# Minibinder substitutions against a bacterial CMP/dCMP-type deaminase domain-containing protein

Target sequence: MAVGGCLLHHDEVIAENMSKANSPYHRLDLHAEMVLLNELEDRLCDDKTPRMRDYTLFTSQEPCPMCLARICFSQVGKTYYVYRDAHSIEAGAQTNYERLPEGFQILGSRLVVEEADCSPKLKEIARQVWLNSIDHCVDEWLERY

Starting binder sequence: MSREEEEELERLLAEFDDEADDVPAYLLILILMFAVQEVMGGTIPPDAAARTRRRYREARREARRAR

Predicted starting complex, target first:
Amino acid sequence: MAVGGCLLHHDEVIAENMSKANSPYHRLDLHAEMVLLNELEDRLCDDKTPRMRDYTLFTSQEPCPMCLARICFSQVGKTYYVYRDAHSIEAGAQTNYERLPEGFQILGSRLVVEEADCSPKLKEIARQVWLNSIDHCVDEWLERY
Amino acid sequence: MSREEEEELERLLAEFDDEADDVPAYLLILILMFAVQEVMGGTIPPDAAARTRRRYREARREARRAR
């Protein structure tokens, strides 16, 4: 399943990447958010006092609970996603963040995690790209399992 | 998003057909660069956009050869 991401320092894009979960290896933890935050933290490992609030993460799809926990631990200041996860929509008005255990919501209480306020056309195109990618993922999954 | 950018995305989406692997994810990265600009007026380094378009085309060629 296709998911993209961008990472900013202040107002400038400093990295772009994508989900590595299904290709080339079976690493189901390597969502786009995880890949980008791993790369950032590797770059920052010698910085004893990084200002994580100065970083912004953009994702194509609403982060799942695994990635939200990582976002909370990382303290990345802002996260924007272009469209909501279908499972989050089906579950009602609450977002995946609002469904986290209370302890994680408190950990992330000073962060921004919200749907990007971008044009509806951009959201429509992003969702269509994702929908078109699903058939390949389902076929590959059926072959493996 | 400008009309020119919208037309580019529509062309890239029309070229996209039944492709696996990283190809659709590169389109999503380009879309995110437009979202960065719309949401916060963010700066997209010119080489980042160019690199993403180049990687999209390379991934597409590799996917078509492997199939």
């Amino acid at each position: 399943m296709a998911v993209g991401g961008c990472l900013l320092h202040h107002d400038e894009v400093i990295a772009e990447n994508m989900s590595k979960a299904n290709s080339p290896y079976h690493r189901l933890d390597l969502h786009a958010e995880m890949v980008l935050l791993n790369e950032l933290e590797d770059r920052l490992c010698d910085d004893k006092t990084p200002r994580m609030r100065d970083y912004t993460l953009f994702t194509s799809q609403e982060p799942c609970p695994m990635c939200l926990a990582r976002i909370c631990f990382s303290q990345v200041g802002k996260t924007y996603y272009v469209y909501r996860d279908a499972h989050s929509i089906e579950a009602g008005a609450q977002t995946n963040y609002e469904r986290l255990p209370e302890g994680f919501q408190i950990l992330g209480s000073r962060l921004v995690v919200e749907e990007a306020d971008c044009s509806p056309k951009l959201k429509e195109i992003a969702r269509q790209v994702w929908l078109n990618s699903i058939d390949h993922c389902v076929d590959e999954w059926l072959e493996r399992y | 998003m400008s009309r020119e950018e919208e037309e580019e995305l529509e062309r890239l989406l029309a070229e996209f057909d039944d492709e696996a692997d990283d190809v659709p994810a590169y389109l999503l990265i380009l879309i995110l660069m437009f979202a960065v600009q719309e949401v916060m007026g963010g700066t997209i380094p010119p080489d980042a956009a160019a690199r993403t378009r180049r990687r999209y085309r390379e991934a597409r060629r590799e996917a078509r050869r492997a199939r």

All structures and binding outcomes here are computed predictions rather than measurements.

## Candidate 1: I31->P + R55->E

What verdict would you give I31->P + R55->E against the parent, the best design so far?

Result: Strongly unfavourable; predicted binding falls sharply.

Binder I31, in helix 2, packs against target L122, I125 and A126. Proline keeps only I125, and nearby binder P24 and L27 lose their packing too. Proline lacks a backbone NH and may distort the helix, although the change in helix 3, which ends a faint contact with target E16, could contribute.

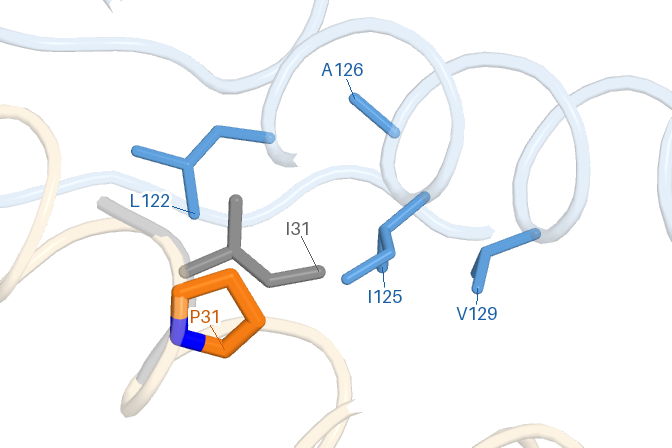
I31->P beside target L122, I125, A126 and V129, with the old side chain gray, the new one orange and target residues blue. Dashes in these pictures mark polar contacts in a single prediction; the text goes by what most predictions agree on, which may be fewer bonds.

## Candidate 2: L27->I + L28->N

Is L27->I + L28->N expected to enhance or reduce affinity?

Result: Expected to do neither.

In helix 2, binder position 27 keeps its contact with target V129. L28 rests against target A2, V3, S60, A126 and V129. Asparagine gives up some of that packing but hydrogen-bonds to S60 and the A2 backbone, which may compensate. The parent stays.

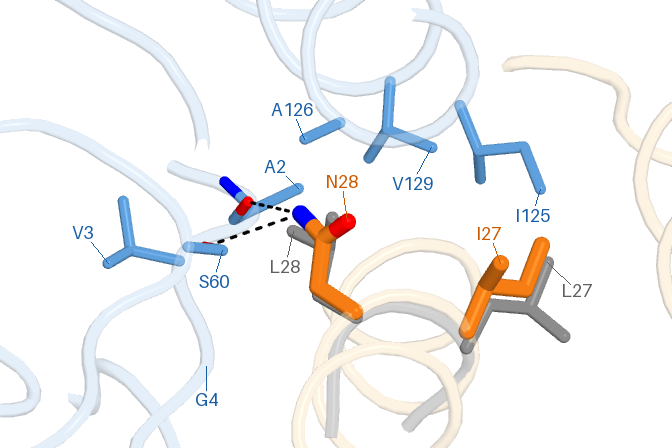
L27->I + L28->N with target A2, V3, S60, A126 and V129.

## Candidate 3: I29->V + R54->E

In short, what should I29->V + R54->E do to binding?

Result: Expected to diminish it.

Binder I29, in helix 2, lies across target strand residues E16, N17 and M18, whereas the shorter valine reaches only E16. Position 54, in helix 3, has no stable contact either way. Reduced strand coverage is the likelier cause, though the pair is not separated. Neither is kept.

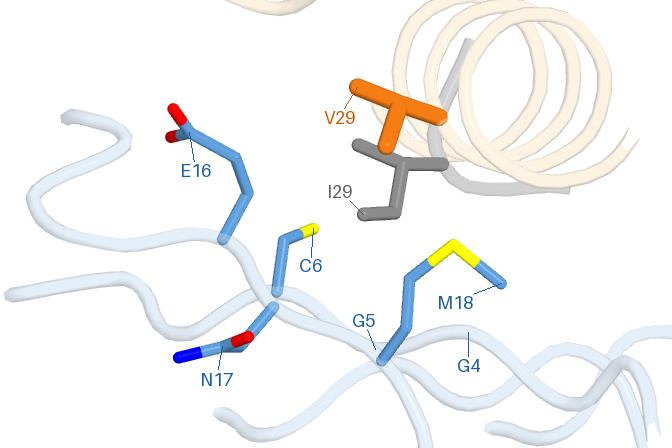
I29->V with target E16, N17 and M18.

## Candidate 4: E10->I

Gain, loss or no change from E10->I?

Result: Essentially no predicted change.

Binder E10, in helix 1, forms a salt bridge with target K121, and isoleucine puts no lasting contact in its place. The bridge seems dispensable, perhaps because water competes for such charge pairs. The parent keeps E10.

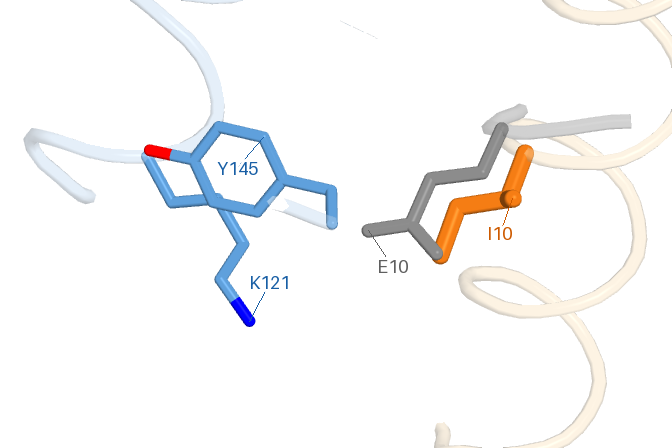
E10->I with target K121 and Y145.

## Candidate 5: T43->K + T52->K

What is the predicted effect of T43->K + T52->K?

Result: Negative, and strongly so.

Binder loop residue T43 makes backbone hydrogen bonds with target D11 and V13 and packs against E12. Lysine holds none of these, despite the acidic neighbours. Position 52, in helix 3, grazes target E16 before and after, while binder P24 loses target A2 and S133. The loop may shift, but neither lysine can be blamed individually. Both are dropped.

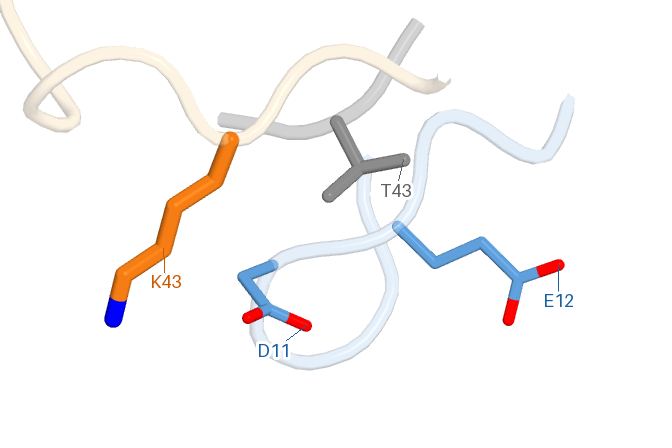
T43->K with target D11 and E12.

## Candidate 6: A25->G

How would you judge A25->G for binding the target?

Result: Neutral; predicted binding is about flat.

Binder A25, in helix 2, sets its methyl group against target M18. Glycine only brushes M18 and A2, so that small contact appears to add little. The parent is unchanged.

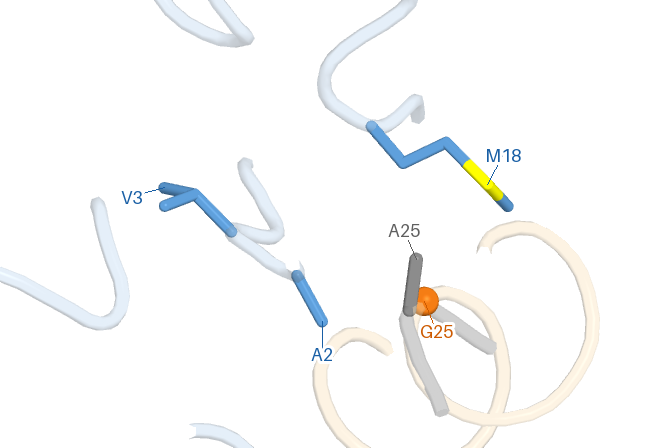
A25->G with target A2, V3 and M18.

## Candidate 7: A25->G + M40->L

Is A25->G + M40->L expected to be affinity-enhancing or affinity-reducing?

Result: Expected to be neither.

Glycine again loosens the contact with target M18. Binder M40, late in helix 2, packs against target L8 and F58; leucine keeps F58 and trades L8 for D11. Since A25->G alone is neutral, leucine looks like an adequate hydrophobic stand-in. Neither is adopted.

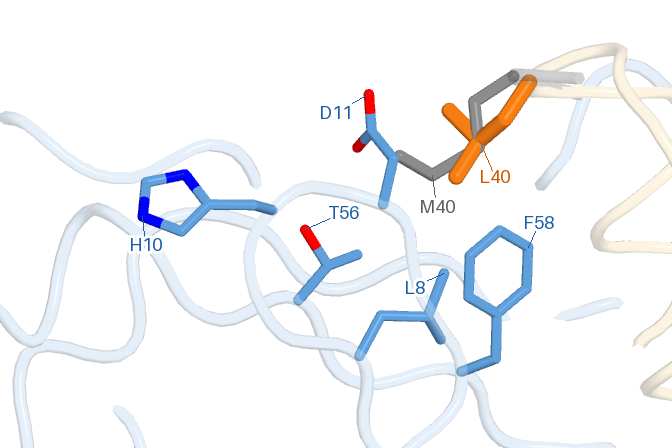
M40->L with target L8, D11 and F58.

## Candidate 8: F16->W + L28->R

Briefly, what is the expected effect of F16->W + L28->R?

Result: Expected to diminish binding greatly.

At binder loop position 16, tryptophan extends the contact with target N132 to V129 and S133. R28 hydrogen-bonds to target S133 and the A2 backbone and reaches W130, but loses V3 and A126.

The new contacts do not explain the decline. Asparagine is tolerated at 28, so arginine's length or charge is more suspect than polarity alone. Tryptophan may also be responsible, and both are discarded.

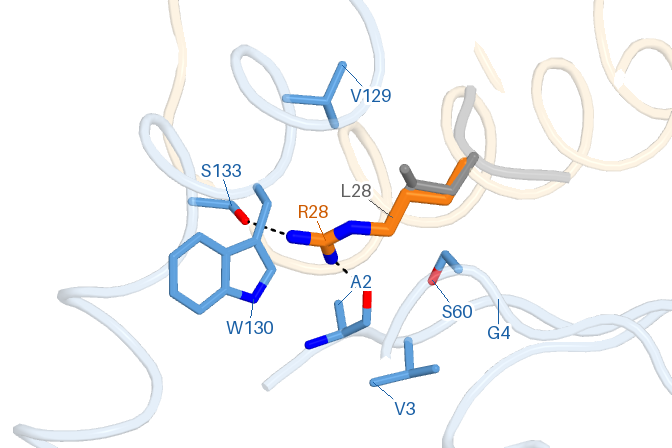
L28->R with target A2, S60, V129, W130 and S133.

## Candidate 9: M33->Q + M40->D

Does M33->Q + M40->D bring a gain, a loss or no change?

Result: A predicted loss.

In helix 2, Q33 replaces methionine's packing against target E16 with a hydrogen bond, while binder R51 loses its salt bridge to E16. D40 abandons target L8 and F58 and brings a negative charge near target D11. Repulsion and lost hydrophobic contact are plausible causes, though Q33 may share the cost. The parent stands.

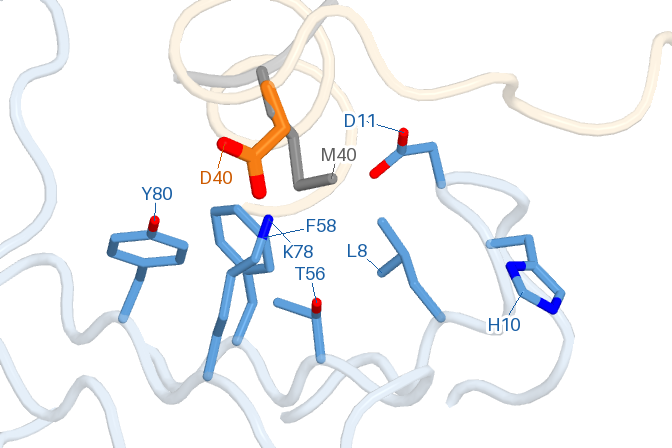
M40->D with target L8, D11 and F58.

## Candidate 10: A25->L + T43->R

How is A25->L + T43->R predicted to affect binding?

Result: Negatively.

Binder L25 packs against target M18, as alanine does. R43 loses threonine's contacts with target D11, E12 and V13, and binder P24 leaves target A2 and S133. This echoes the lysine at 43 and hints that a long, positive side chain is unsuitable, although neither is tested alone. The pair is set aside.

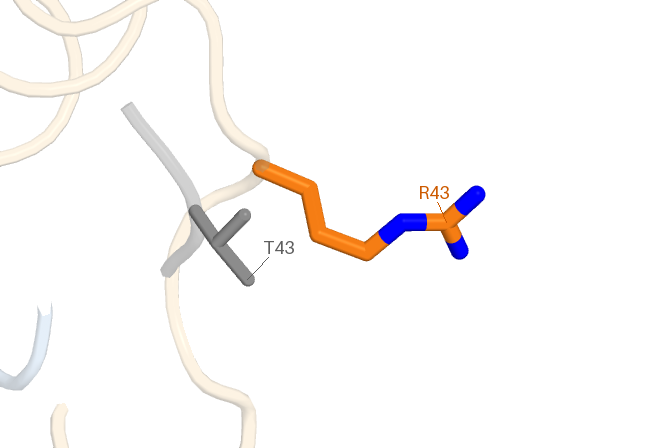
T43->R with the old binder overlaid on the new pose and no target residue near enough to draw.

## Candidate 11: I29->V + V36->I

What is your verdict on I29->V + V36->I?

Result: Unfavourable; predicted binding goes down.

Binder V29 again loses target N17 and M18. Further along helix 2, I36 keeps target L8 and F58 but exchanges V13 for C6, and binder V39 loses target Y80. A repeated decline with V29 strengthens the case for isoleucine's reach without isolating it. The parent is retained.

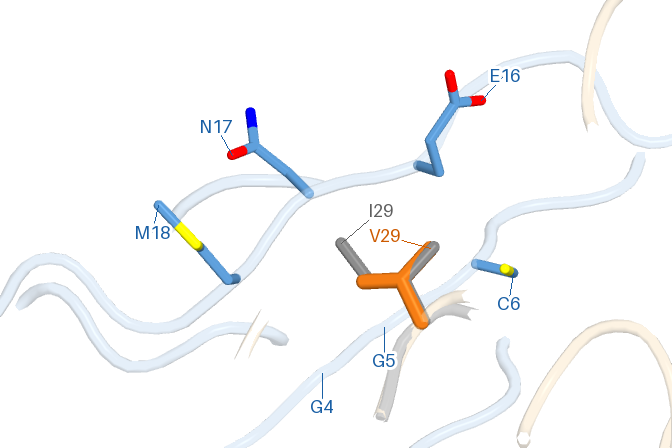
I29->V with target C6, E16, N17 and M18.

## Candidate 12: D21->I

Should D21->I enhance affinity or reduce it?

Result: Expected to do neither.

Binder D21, early in helix 2, sits near the similarly charged target E140. Isoleucine removes that pairing and only skims target N132 and H136. Any repulsion is probably mild, and the parent keeps D21.

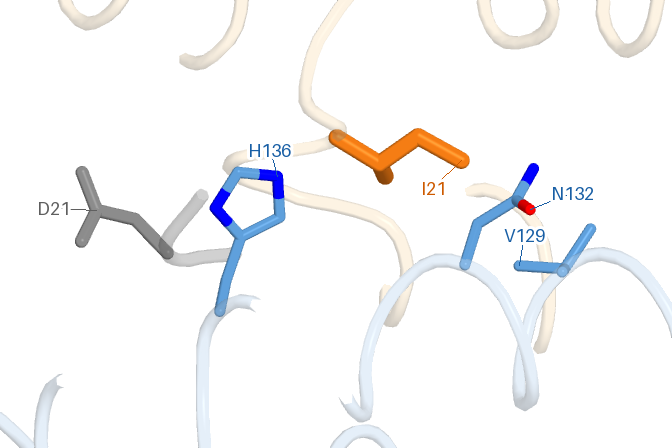
D21->I with target V129, N132 and H136, the old binder overlaid on the new pose.

## Candidate 13: F34->I

What is the short answer on F34->I and binding?

Result: Expected to enhance binding.

Binder position 34, in helix 2, packs against target L122 with either side chain. A compact aliphatic group may fit this leucine better than an aromatic ring, but the contacts do not show why. Binder L13 gains target Q128 and binder M40 gains target D11, yet both also do so with the neutral D21->I. This candidate becomes the parent.

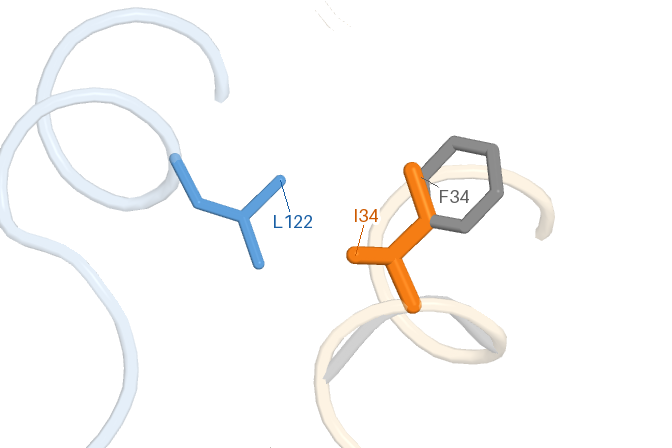
F34->I with target L122.

## Candidate 14: M40->I

Gain, loss or no change from M40->I?

Result: No appreciable change is predicted.

In the new parent, binder M40 touches target L8, D11 and F58. Isoleucine swaps L8 for Y80 and keeps the rest. As with leucine, hydrophobic contact with F58 seems to matter more than exact shape. M40 stays.

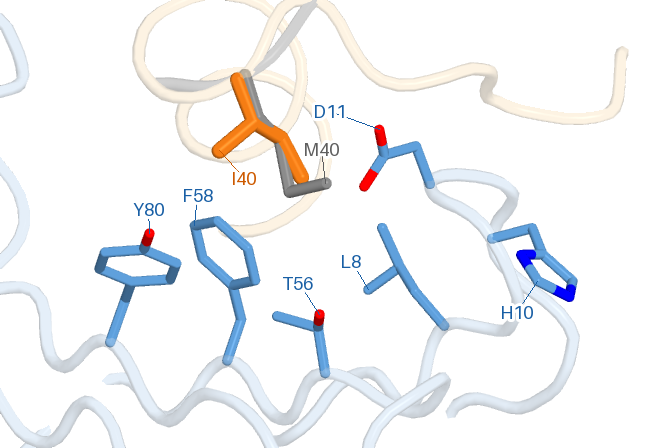
M40->I with target L8, D11, F58 and Y80.

## Candidate 15: P24->M + T43->D

What verdict describes the predicted effect of P24->M + T43->D?

Result: Positive.

Binder P24, early in helix 2, touches target A2 and S133. The longer, flexible methionine lies along target helix residues V129, N132 and S133. Elsewhere, binder F16 gains target V129, and binder R55 forms a salt bridge with target E16.

D43 loses threonine's contacts just as lysine and arginine do, so that loss cannot by itself explain the earlier declines. Methionine's packing may account for the gain, but the credit belongs to the pair, and both enter the parent.

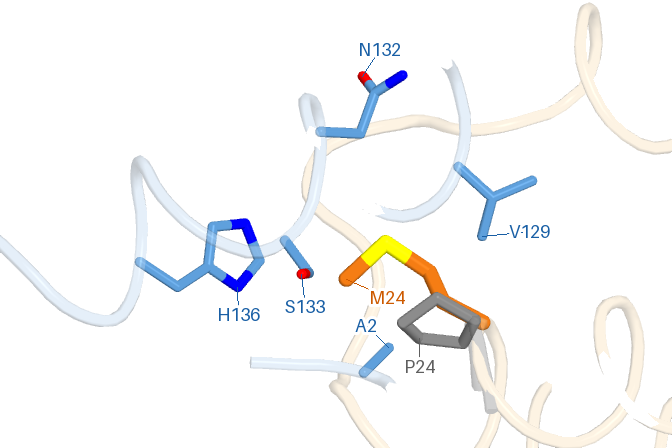
P24->M with target A2, V129, N132 and S133.

## Candidate 16: L9->A + R51->F

How would you rate L9->A + R51->F for binding?

Result: Strongly unfavourable; predicted binding drops steeply.

In the parent, binder L9 in helix 1 packs against target I125, and binder R51 in helix 3 forms a salt bridge with target E16. Alanine shortens the first and phenylalanine removes the charge of the second. The complex cannot be modelled with confidence, so the new contacts and each substitution's share remain unknown. Neither is kept.

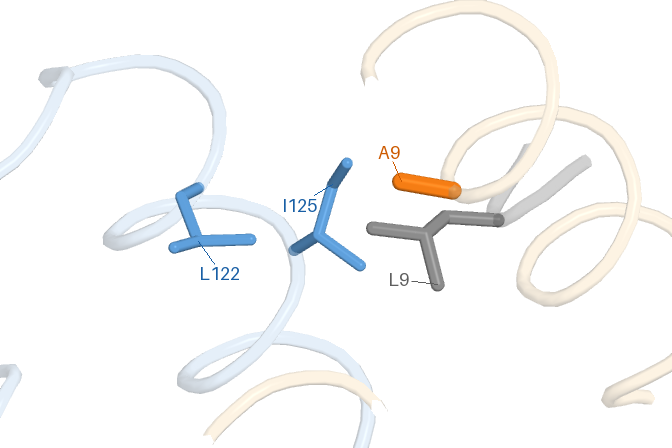
L9->A with target L122 and I125.

## The final design

The overall best is candidate 15, carrying P24->M + F34->I + T43->D. It is predicted to bind far better than the starting design, and its interface is modelled with confidence.

Final binder sequence: MSREEEEELERLLAEFDDEADDVMAYLLILILMIAVQEVMGGDIPPDAAARTRRRYREARREARRAR

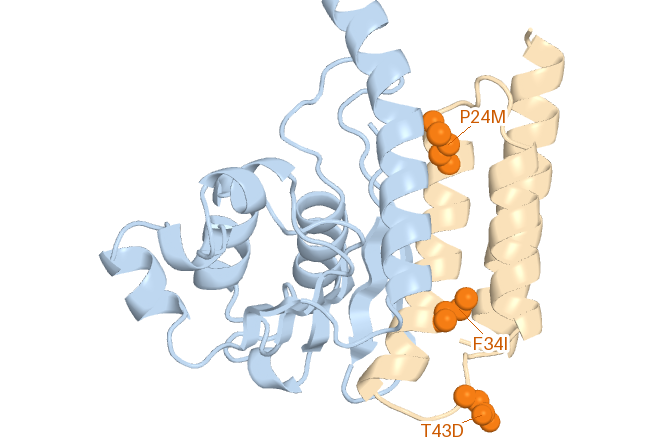
The whole final complex, with the target pale blue, the binder pale orange and side chains that differ from the start as orange spheres.

## What this target wants from a binder

The predictions favor a largely hydrophobic helix 2. Binder M24, L27, L28, I31 and I34 cover the target helix from L122 to S133, while I29, L32, M33, V36, V39 and M40 cover the strands, including E16 and F58. The clearest single preference is isoleucine over phenylalanine at 34. Methionine at 24 is favored together with aspartate at 43.

On the flanks, the predictions support keeping binder L9 against target I125 and binder R51 near target E16, though they are tested only together. Binder position 40 accepts methionine, leucine or isoleucine, and 28 tolerates a small hydrogen-bonding residue alongside I27. The substitutions tried alone at 10, 21 and 25 matter little.

The binder changes to avoid, each seen only in combination, are proline at 31, valine at 29, aspartate at 40, lysine or arginine at 43, and arginine at 28 with tryptophan at 16. Overall, the predictions favor well-fitted hydrophobic side chains over simply adding contacts.